Designing a nanobody against a transposase IS200-like domain-containing protein

The target was a transposase IS200-like domain-containing protein from a Spirochaetota bacterium, with the sequence MARKLRVQMPGLTYHITSRCIEWRKMLEEEYFKACFVEILRKAKEKYRFKLIAYCIMDNHIHLVVHTLEDGAPISRIVQYIKARFAEMYNKITGRTGPFWNERYKDSIIEFARDVFHYLLWLLWYLAYNPVRKNLCSDPTQYRYSSIRAYLDEKSDVGVSIDHHEYFMQLGDSFAQRVARFLRYDEAYRKRYSIAGWV

The starting nanobody, numbered sequentially along its chain, was QVQLVESGGGLVQAGDSLRLSCAASGRISDIIFMGWFRQAPGKERERVASIIIRDGRTDYADSVKGRFTISRDNAKRTLYLQMNTLKPEDTAVYYCAAFDFDMDLYWGQGTQVTVSS

Computed backbone of the complex, before any changes:
């Protein structure tokens, strides 16, 4: 099958998914998840882009990245992150094979039918990934995701998170934005029959 | 270059405690993590404990949780491993390691810990 060309334009928001080779749980140790976050932080120092969200699972990762007019293209940002992590993993473990499956997947949120709603849903979708995999019962308790940055302005998720403009449009104050953002949490849970917060 | 020098190893009885030290010197650039690894005879090197330098977040191998504590003193540029309730299976050469953002991995020369039953 011929490879699909990526759309790489400034000012777009990408939902990136990349998996470990053969869906192996090569990120299961929290140590490696923590190191991945440090590499995200360094990527933000090296390249100009907005990091909207992340979630690090045992066998794959999610990133939401907004590209800038004068910043690096999405492929360069993602390649830096993946290559640096793969090199670190292999040096520490003595492994020599590929860490990642061959290509990351991308979706551009600006191509969605209802972009505002889709972005806010996507943030909760990422946050609930660990809950769906039984890594936690409360998405705000998962150490290796960024959802807390949207709920607590003093949170530390290991790297600065750039709130998307659609989150900013939810209100004039952080408290108002959080209150309205939590309506999307409730809607997400109802749509997917997620219980257990009671 | 970064040099790492371990000390504090020795021969002890089961149930004893030891504290390992790792003195860091040379070019200490942007370090991602530091940690302790160990290698018993005929076995592969395994991670024992690690610390993320930026925020102090620690992680431990299951075999040492609750017994070992990693810590550091930035002023002295020293990493520590406090090993309590030692068991014969903890017998190994213990190595200090550091990994930087240039993707360089540094090892110390190792210190022997022997726990007799």
């Amino acid at each position: 099958m011929a490879r699909k060309l990526r759309v790489q334009m400034p000012g777009l928001t990408y939902h990136i998914t990349s998996r470990c080779i053969e869906w192996r749980k090569m990120l299961e140790e929290e140590y490696f998840k923590a190191c991945f976050v440090e590499i995200l932080r360094k990527a933000k120092e090296k390249y100009r882009f907005k990091l909207i969200a992340y979630c690090i699972m045992d066998n794959h990762i999610h990133l939401v990245v907004h590209t800038l007019e004068d910043g690096a293209p999405i492929s360069r940002i993602v390649q830096y992150i993946k290559a640096r992590f793969a090199e670190m993993y292999n040096k520490i473990t003595g492994r020599t094979g590929p860490f990642w499956n061959e290509r990351y997947k991308d979706s551009i949120i600006e191509f969605a039918r209802d972009v505002f709603h889709y972005l806010l849903w996507l943030l909760w979708y990422l946050a609930y990934n660990p809950v769906r995999k039984n890594l936690c019962s409360d998405p705000t308790q998962y150490r290796y995701s960024s959802i807390r940055a949207y709920l607590d302005e003093k949170s530390d998720v290991g790297v600065s998170i750039d709130h998307h403009e659609y989150f900013m449009q939810l209100g004039d104050s952080f408290a108002q934005r959080v209150a309205r953002f939590l309506r999307y949490d409730e809607a997400y849970r109802k749509r997917y029959s997620i219980a257990g917060w009671v | 270059q970064v040099q790492l020098v371990e000390s504090g190893g020795g021969l002890v009885q089961a149930g004893d405690s030891l504290r390992l030290s790792c003195a860091a010197s040379g070019r200490i650039s942007d370090i991602i993590f530091m940690g302790w690894f160990r290698q018993a005879p005929g076995k592969e090197r395994e991670r024992v404990a690690s610390i993320i330098i930026r925020d102090g977040r620690t992680d431990y191998a299951d075999s040492v949780k609750g017994r070992f504590t990693i810590s550091r003193d930035n002023a002295k540029r020293t990493l520590y491993l406090q090993m309590n309730t030692l068991k014969p299976e903890d017998t190994a050469v213990y190595y200090c390691a550091a990994f930087d953002f240039d993707m360089d991995l540094y090892w110390g020369q190792g210190t022997q810990v022997t726990v007799s039953s």

All structures and binding effects described here were computed rather than measured.

1. For the Phe33Ser + Phe99Lys + Phe101Tyr + Met103Leu variant, predicted binding deteriorated sharply from the starting baseline. In CDR1, Phe33 had packed against target Cys35 and Ile92. In CDR3, Phe99 had met target Met88 and Lys91, Phe101 target Glu38 and Lys42, and Met103 target Arg84 and Glu87. The variant could not be placed reliably. Putting polar groups at hydrophobic contacts was a plausible cause, though no mutation could be singled out.

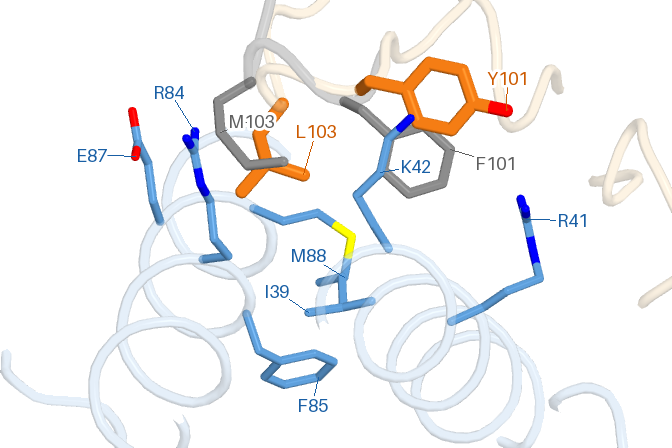
Phe101Tyr and Met103Leu laid onto the earlier pose near target Lys42, Arg84 and Glu87, with old side chains gray, new ones orange and target residues blue. Each close-up shows one of several predicted models, with close polar atoms joined by dashes; the text counts only contacts that most of the models share.

2. Carrying Arg54Lys + Asp59Asn, the binder formed a far weaker predicted interaction than the baseline. In CDR2, Arg54 had made a salt bridge with target Glu38 and a hydrogen bond to the backbone of target Gly158, while Asp59 had rested on target Tyr31. No dependable pose emerged. Lysine keeps the charge but lacks arginine's broad hydrogen-bonding group, which may have mattered, although Asn59 could also have been responsible.

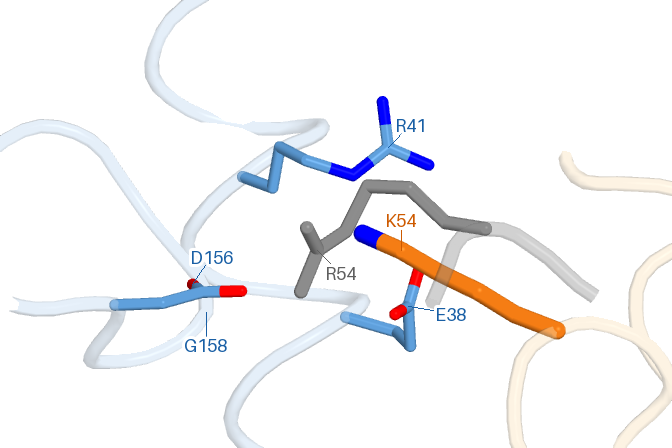
Arg54Lys with target Glu38, Arg41 and Gly158.

3. The Phe101Asp + Leu105Trp variant seemed, by prediction, to bind much less strongly than the baseline, and its position on the target was uncertain. Aspartate replaced the CDR3 ring lying on target Glu38 and Lys42, risking repulsion from the glutamate. Tryptophan added bulk where Leu105 had only grazed target Lys91 and Ile92. Either change could have upset the fit.

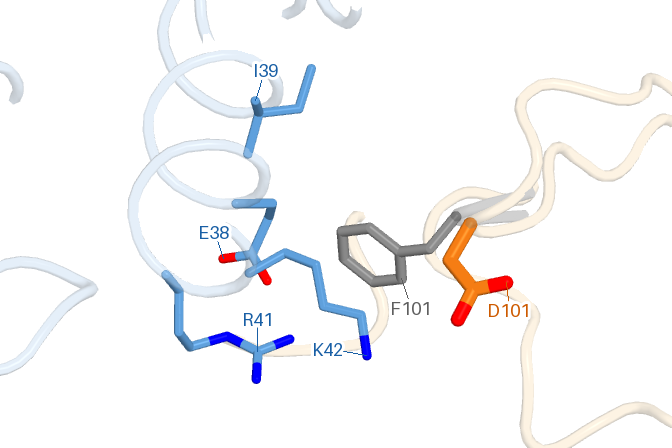
Phe101Asp laid onto the earlier pose beside target Glu38 and Lys42.

4. When Asp104Arg was made, the binder was predicted to bind better. Neither side chain at this CDR3 position touched the target consistently, so the contacts did not explain the gain. The charge reversal may have acted indirectly, perhaps through the shape of the loop. This variant became the baseline.

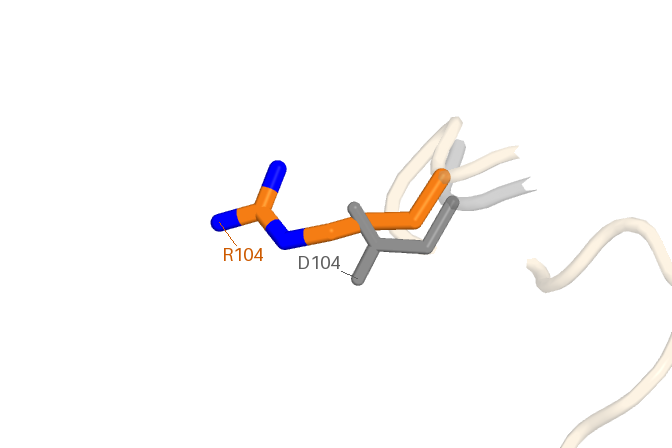
Asp104Arg, with no target residue close enough to be drawn.

5. Modelled binding after Phe33Tyr + Ile52Tyr was much weaker, and no trustworthy pose was found. In the baseline, Phe33 packed against target Tyr31, Cys35 and Ile92, and Ile52 of CDR2 against target Ala34 and Glu38. Both mutations added a hydroxyl, and the second also added a ring, so crowding or burial of a polar group was a possible cause.

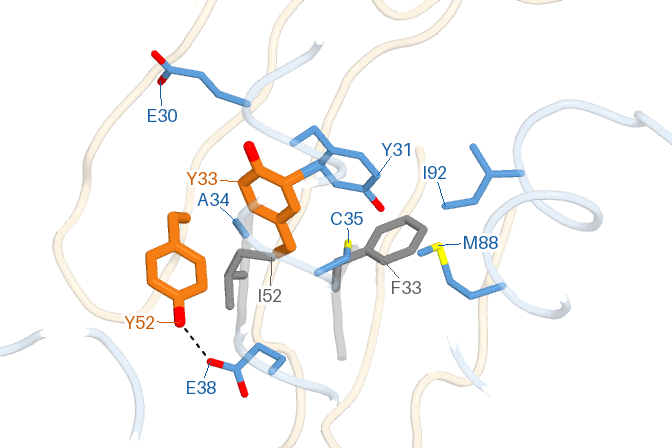
Phe33Tyr and Ile52Tyr with target Tyr31, Ala34, Cys35, Glu38 and Ile92.

6. For the Arg57Ile variant, predicted affinity fell far below the baseline. Arg57 of CDR2 had packed against target Arg143 despite their like charges, whereas isoleucine only brushed target Tyr31, Ala34, Arg143 and Tyr144. Binder Phe33 also lost target Tyr31, and binder Asp59 came near the similarly charged target Glu29. A short, branched side chain apparently lacked the reach needed here, outweighing any relief of repulsion.

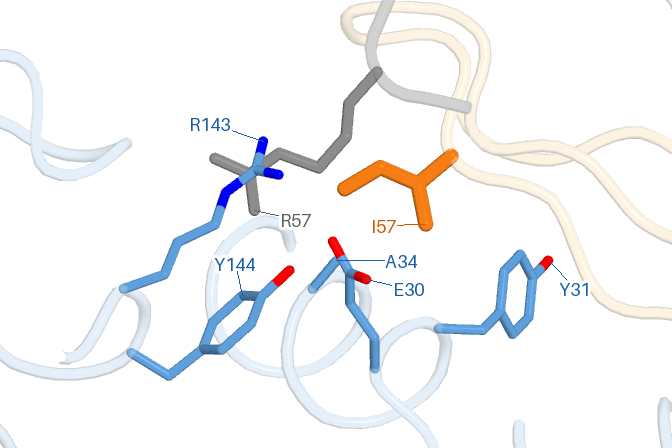
Arg57Ile with target Tyr31, Ala34, Arg143 and Tyr144.

7. For the Arg57Phe + Asp59Tyr + Phe101Asn + Met103Leu variant, computed binding deteriorated greatly. Phe57 packed against target Glu30, Tyr31 and Arg143, Tyr59 stayed on target Tyr31, and Leu103 preserved the methionine's contacts. Asn101 kept target Lys42 and gained a backbone hydrogen bond to target Arg84, but lost target Glu38. Framework Phe37 also left target Ile92. The missing ring at 101 was a reasonable suspect, but was not tested alone here.

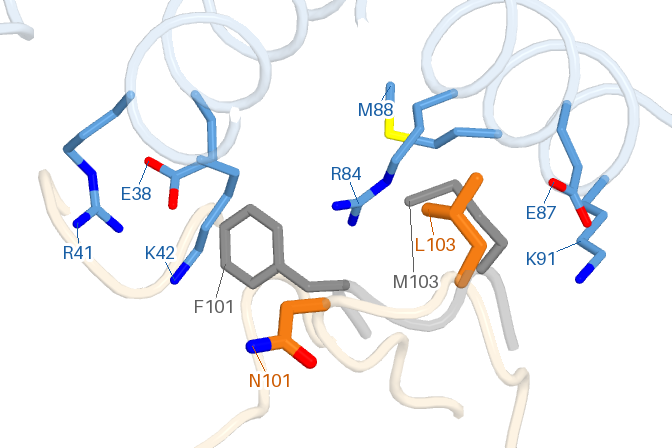
Met103Leu and Phe101Asn with target Glu38, Lys42, Arg84, Glu87 and Met88.

8. Carrying Ile32Phe + Phe33Ile, the binder formed a stronger predicted interaction than the baseline. Ile32 had touched target Cys35 and Glu38, and Phe32 extended this to Ile39 and Met88. Ile33 gave up target Tyr31 and Cys35, kept Ile92 and gained Met88. Binder Arg47 left target Glu29 and Tyr31 to replace binder Phe37 on target Ile92. Target Tyr31 instead gained packing from binder Ile52 and a hydrogen bond from binder Ser50. Moving the ring along CDR1 seemed to fill the hydrophobic surface between the target helices better. Both mutations were carried forward.

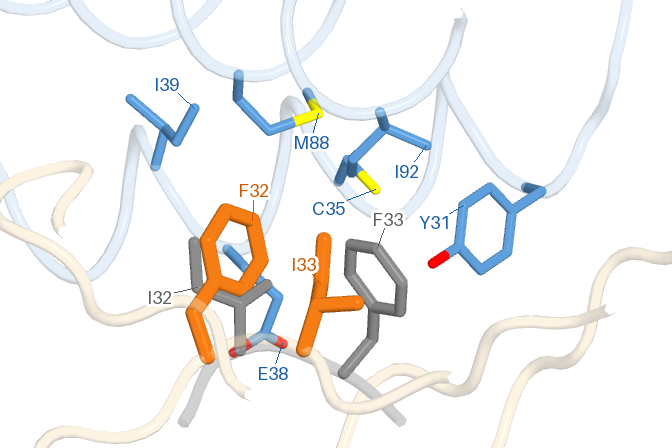
Ile32Phe and Phe33Ile with target Cys35, Ile39, Met88 and Ile92.

9. The Ile33Phe + Arg54Ser variant appeared in the model to bind far less strongly than the baseline, with no credible pose. Restoring Phe33 beside the new Phe32 may have crowded the contact with target Met88 and Ile92. Serine, short and neutral, could not reproduce the salt bridge from Arg54 to target Glu38. The two effects could not be separated.

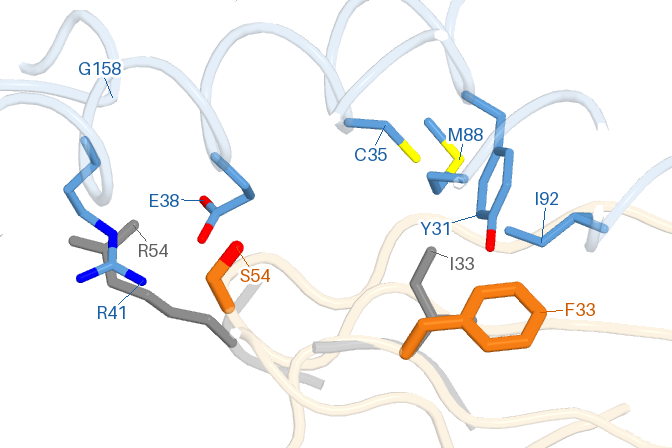
Ile33Phe and Arg54Ser laid onto the earlier pose near target Glu38, Arg41, Met88 and Ile92.

10. With Phe101Leu, the binder was expected to bind much worse. Leucine still touched target Lys42 but no longer Glu38, and the salt bridge between binder Asp30 and target Lys42 disappeared. This lone mutation suggested that hydrophobicity was not enough at 101. A broad, flat ring probably covered the carbon stems of these charged target residues better.

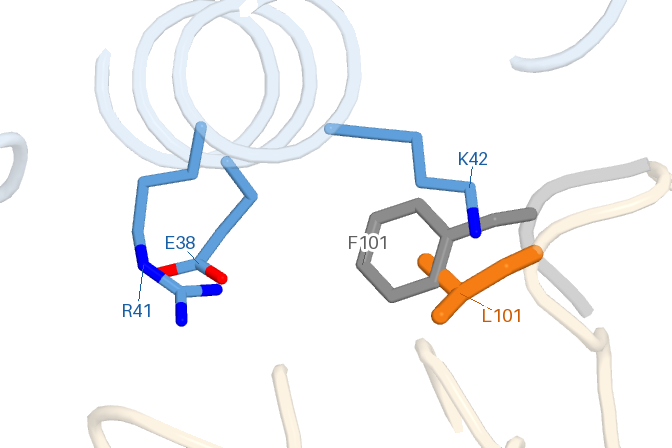
Phe101Leu with target Glu38, Arg41 and Lys42.

11. Predicted binding after Arg57Ile + Phe99Gln was far weaker. In this baseline, Arg57 made a salt bridge with target Glu30 and a hydrogen bond to target Tyr144, but Ile57 kept only packing on target Arg143. Gln99 stayed on target Met88, lost Lys91 and hydrogen-bonded to Tyr31. The binder shifted, breaking its Asp30 salt bridge and drawing Phe32 off target Ile39. Since Arg57Ile had already fared badly alone, the glutamine's share was unclear.

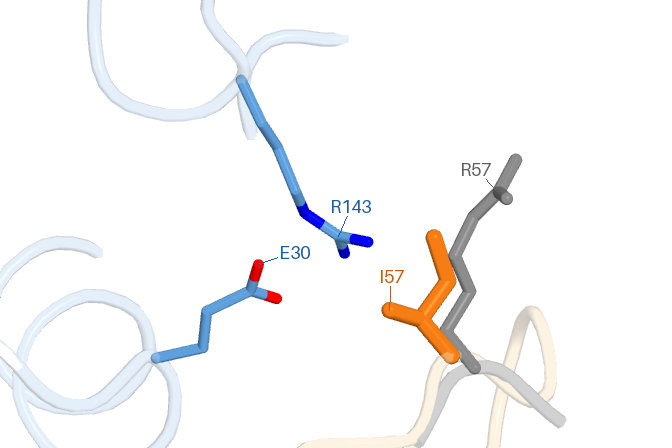
Arg57Ile with target Glu30 and Arg143, the old binder laid onto the new pose.

12. For the Phe99Leu variant, predicted affinity rose above the baseline. Phenylalanine had packed against target Met88 and Lys91, whereas leucine packed against Met88 and Ile92. An aliphatic side chain seemed to suit this nonpolar patch better than a rigid ring, even though binder Arg57 lost its packing on target Ala34 and Arg143. Leu99 joined the baseline.

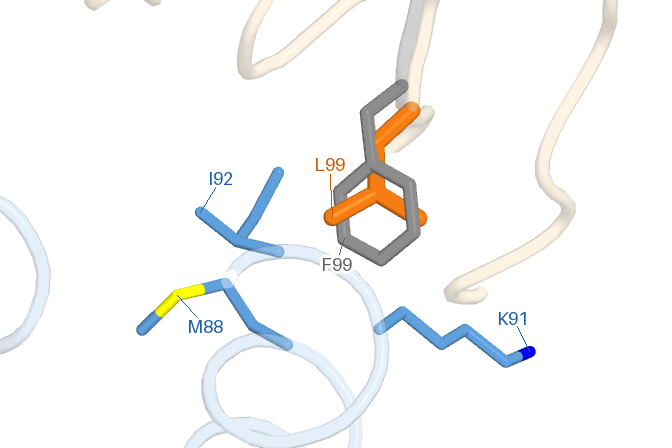
Phe99Leu with target Met88, Lys91 and Ile92.

13. For the Ile31Leu + Asp55Thr + Arg57Met + Leu105Met variant, predicted binding improved. Thr55 removed a negative charge near target Glu38. Met57 kept the packing on target Glu30 and Tyr31, giving up arginine's salt bridge and hydrogen bond but also its repulsion from target Arg143. Position 31 of CDR1 still made no steady contact, and Met105 lightly touched target Lys91 and Ile92, where leucine had packed on Lys91. Relief of like-charge repulsion may have helped, but no mutation was isolated. All four entered the baseline.

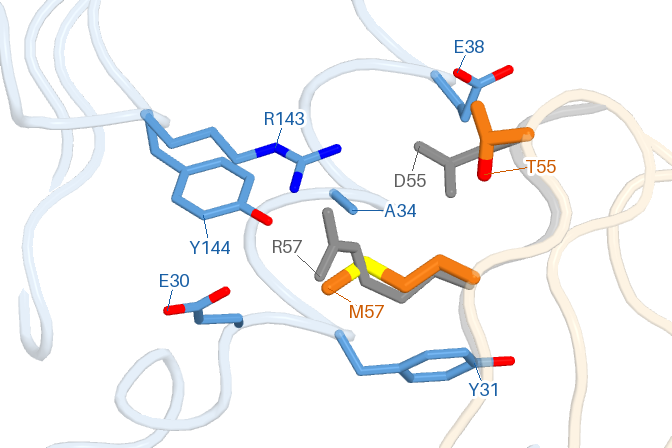
Arg57Met and Asp55Thr with target Glu30, Tyr31, Glu38 and Arg143.

14. Carrying Leu99Met, the binder formed a predicted interaction that roughly matched the baseline. Methionine kept target Met88 and Ile92 and also reached Lys91, while binder Met103 gained target Ile39. The added contacts brought no clear benefit, suggesting that either aliphatic side chain served this patch. Leu99 was retained.

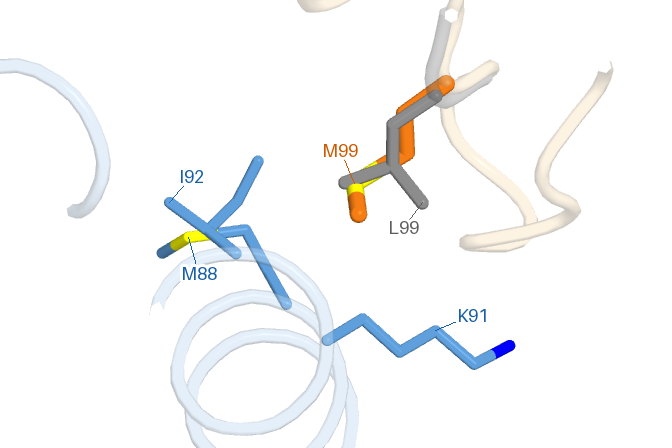
Leu99Met with target Met88, Lys91 and Ile92.

15. The Thr58Glu variant seemed, in the prediction, to bind about as strongly as the baseline. Both side chains at this CDR2 position only skimmed target Tyr31, so the new charge probably lay too far toward the edge to matter. Thr58 was retained.

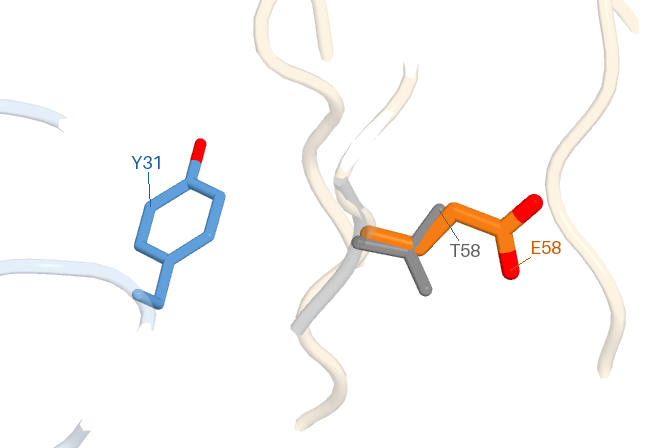
Thr58Glu with target Tyr31.

The best design overall was variant 13, which carried Ile31Leu + Ile32Phe + Phe33Ile + Asp55Thr + Arg57Met + Phe99Leu + Asp104Arg + Leu105Met. It had a confidently modelled interface and was predicted to bind far better than the starting nanobody. Its sequence was QVQLVESGGGLVQAGDSLRLSCAASGRISDLFIMGWFRQAPGKERERVASIIIRTGMTDYADSVKGRFTISRDNAKRTLYLQMNTLKPEDTAVYYCAALDFDMRMYWGQGTQVTVSS

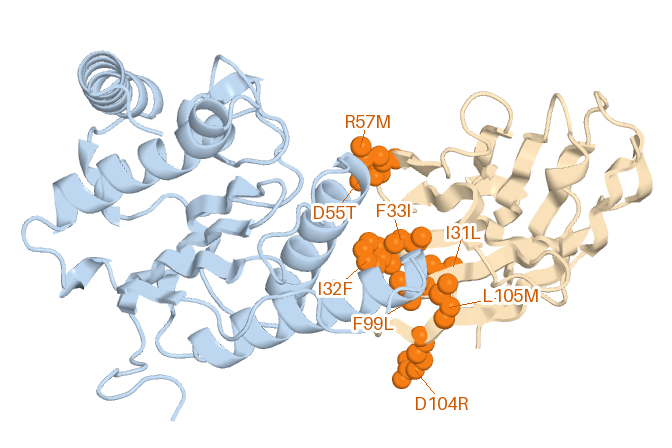
The whole final complex, with the target pale blue, the binder pale orange and side chains that differ from the start as orange spheres.

The predictions favored a hydrophobic center laid across the target helices bearing Cys35, Ile39, Met88 and Ile92. On the binder, this meant an aromatic ring at 32 paired with isoleucine at 33, and leucine or methionine at 99. Phe101 covered target Glu38 and Lys42, and every variant that replaced it had much weaker predicted binding. Binder Ile52 and Met103 extended the packing toward target Ala34 and Glu87, respectively.

Around this center, the favored design formed salt bridges from binder Asp30, Arg54 and Asp102 to target Lys42, Glu38 and Arg84, respectively, and a hydrogen bond from binder Ser50 to target Tyr31. Position 57 appeared to need a long, flexible side chain such as arginine or methionine. Arginine was preferred to aspartate at 104, for reasons the contacts did not reveal.

The clearest changes to avoid were isoleucine at 57 and leucine at 101, each of which sharply lowered predicted binding on its own. The predictions also argued against polar residues at 33 or 99, tyrosine at 52 and replacement of Arg54, although these were tested only alongside other mutations.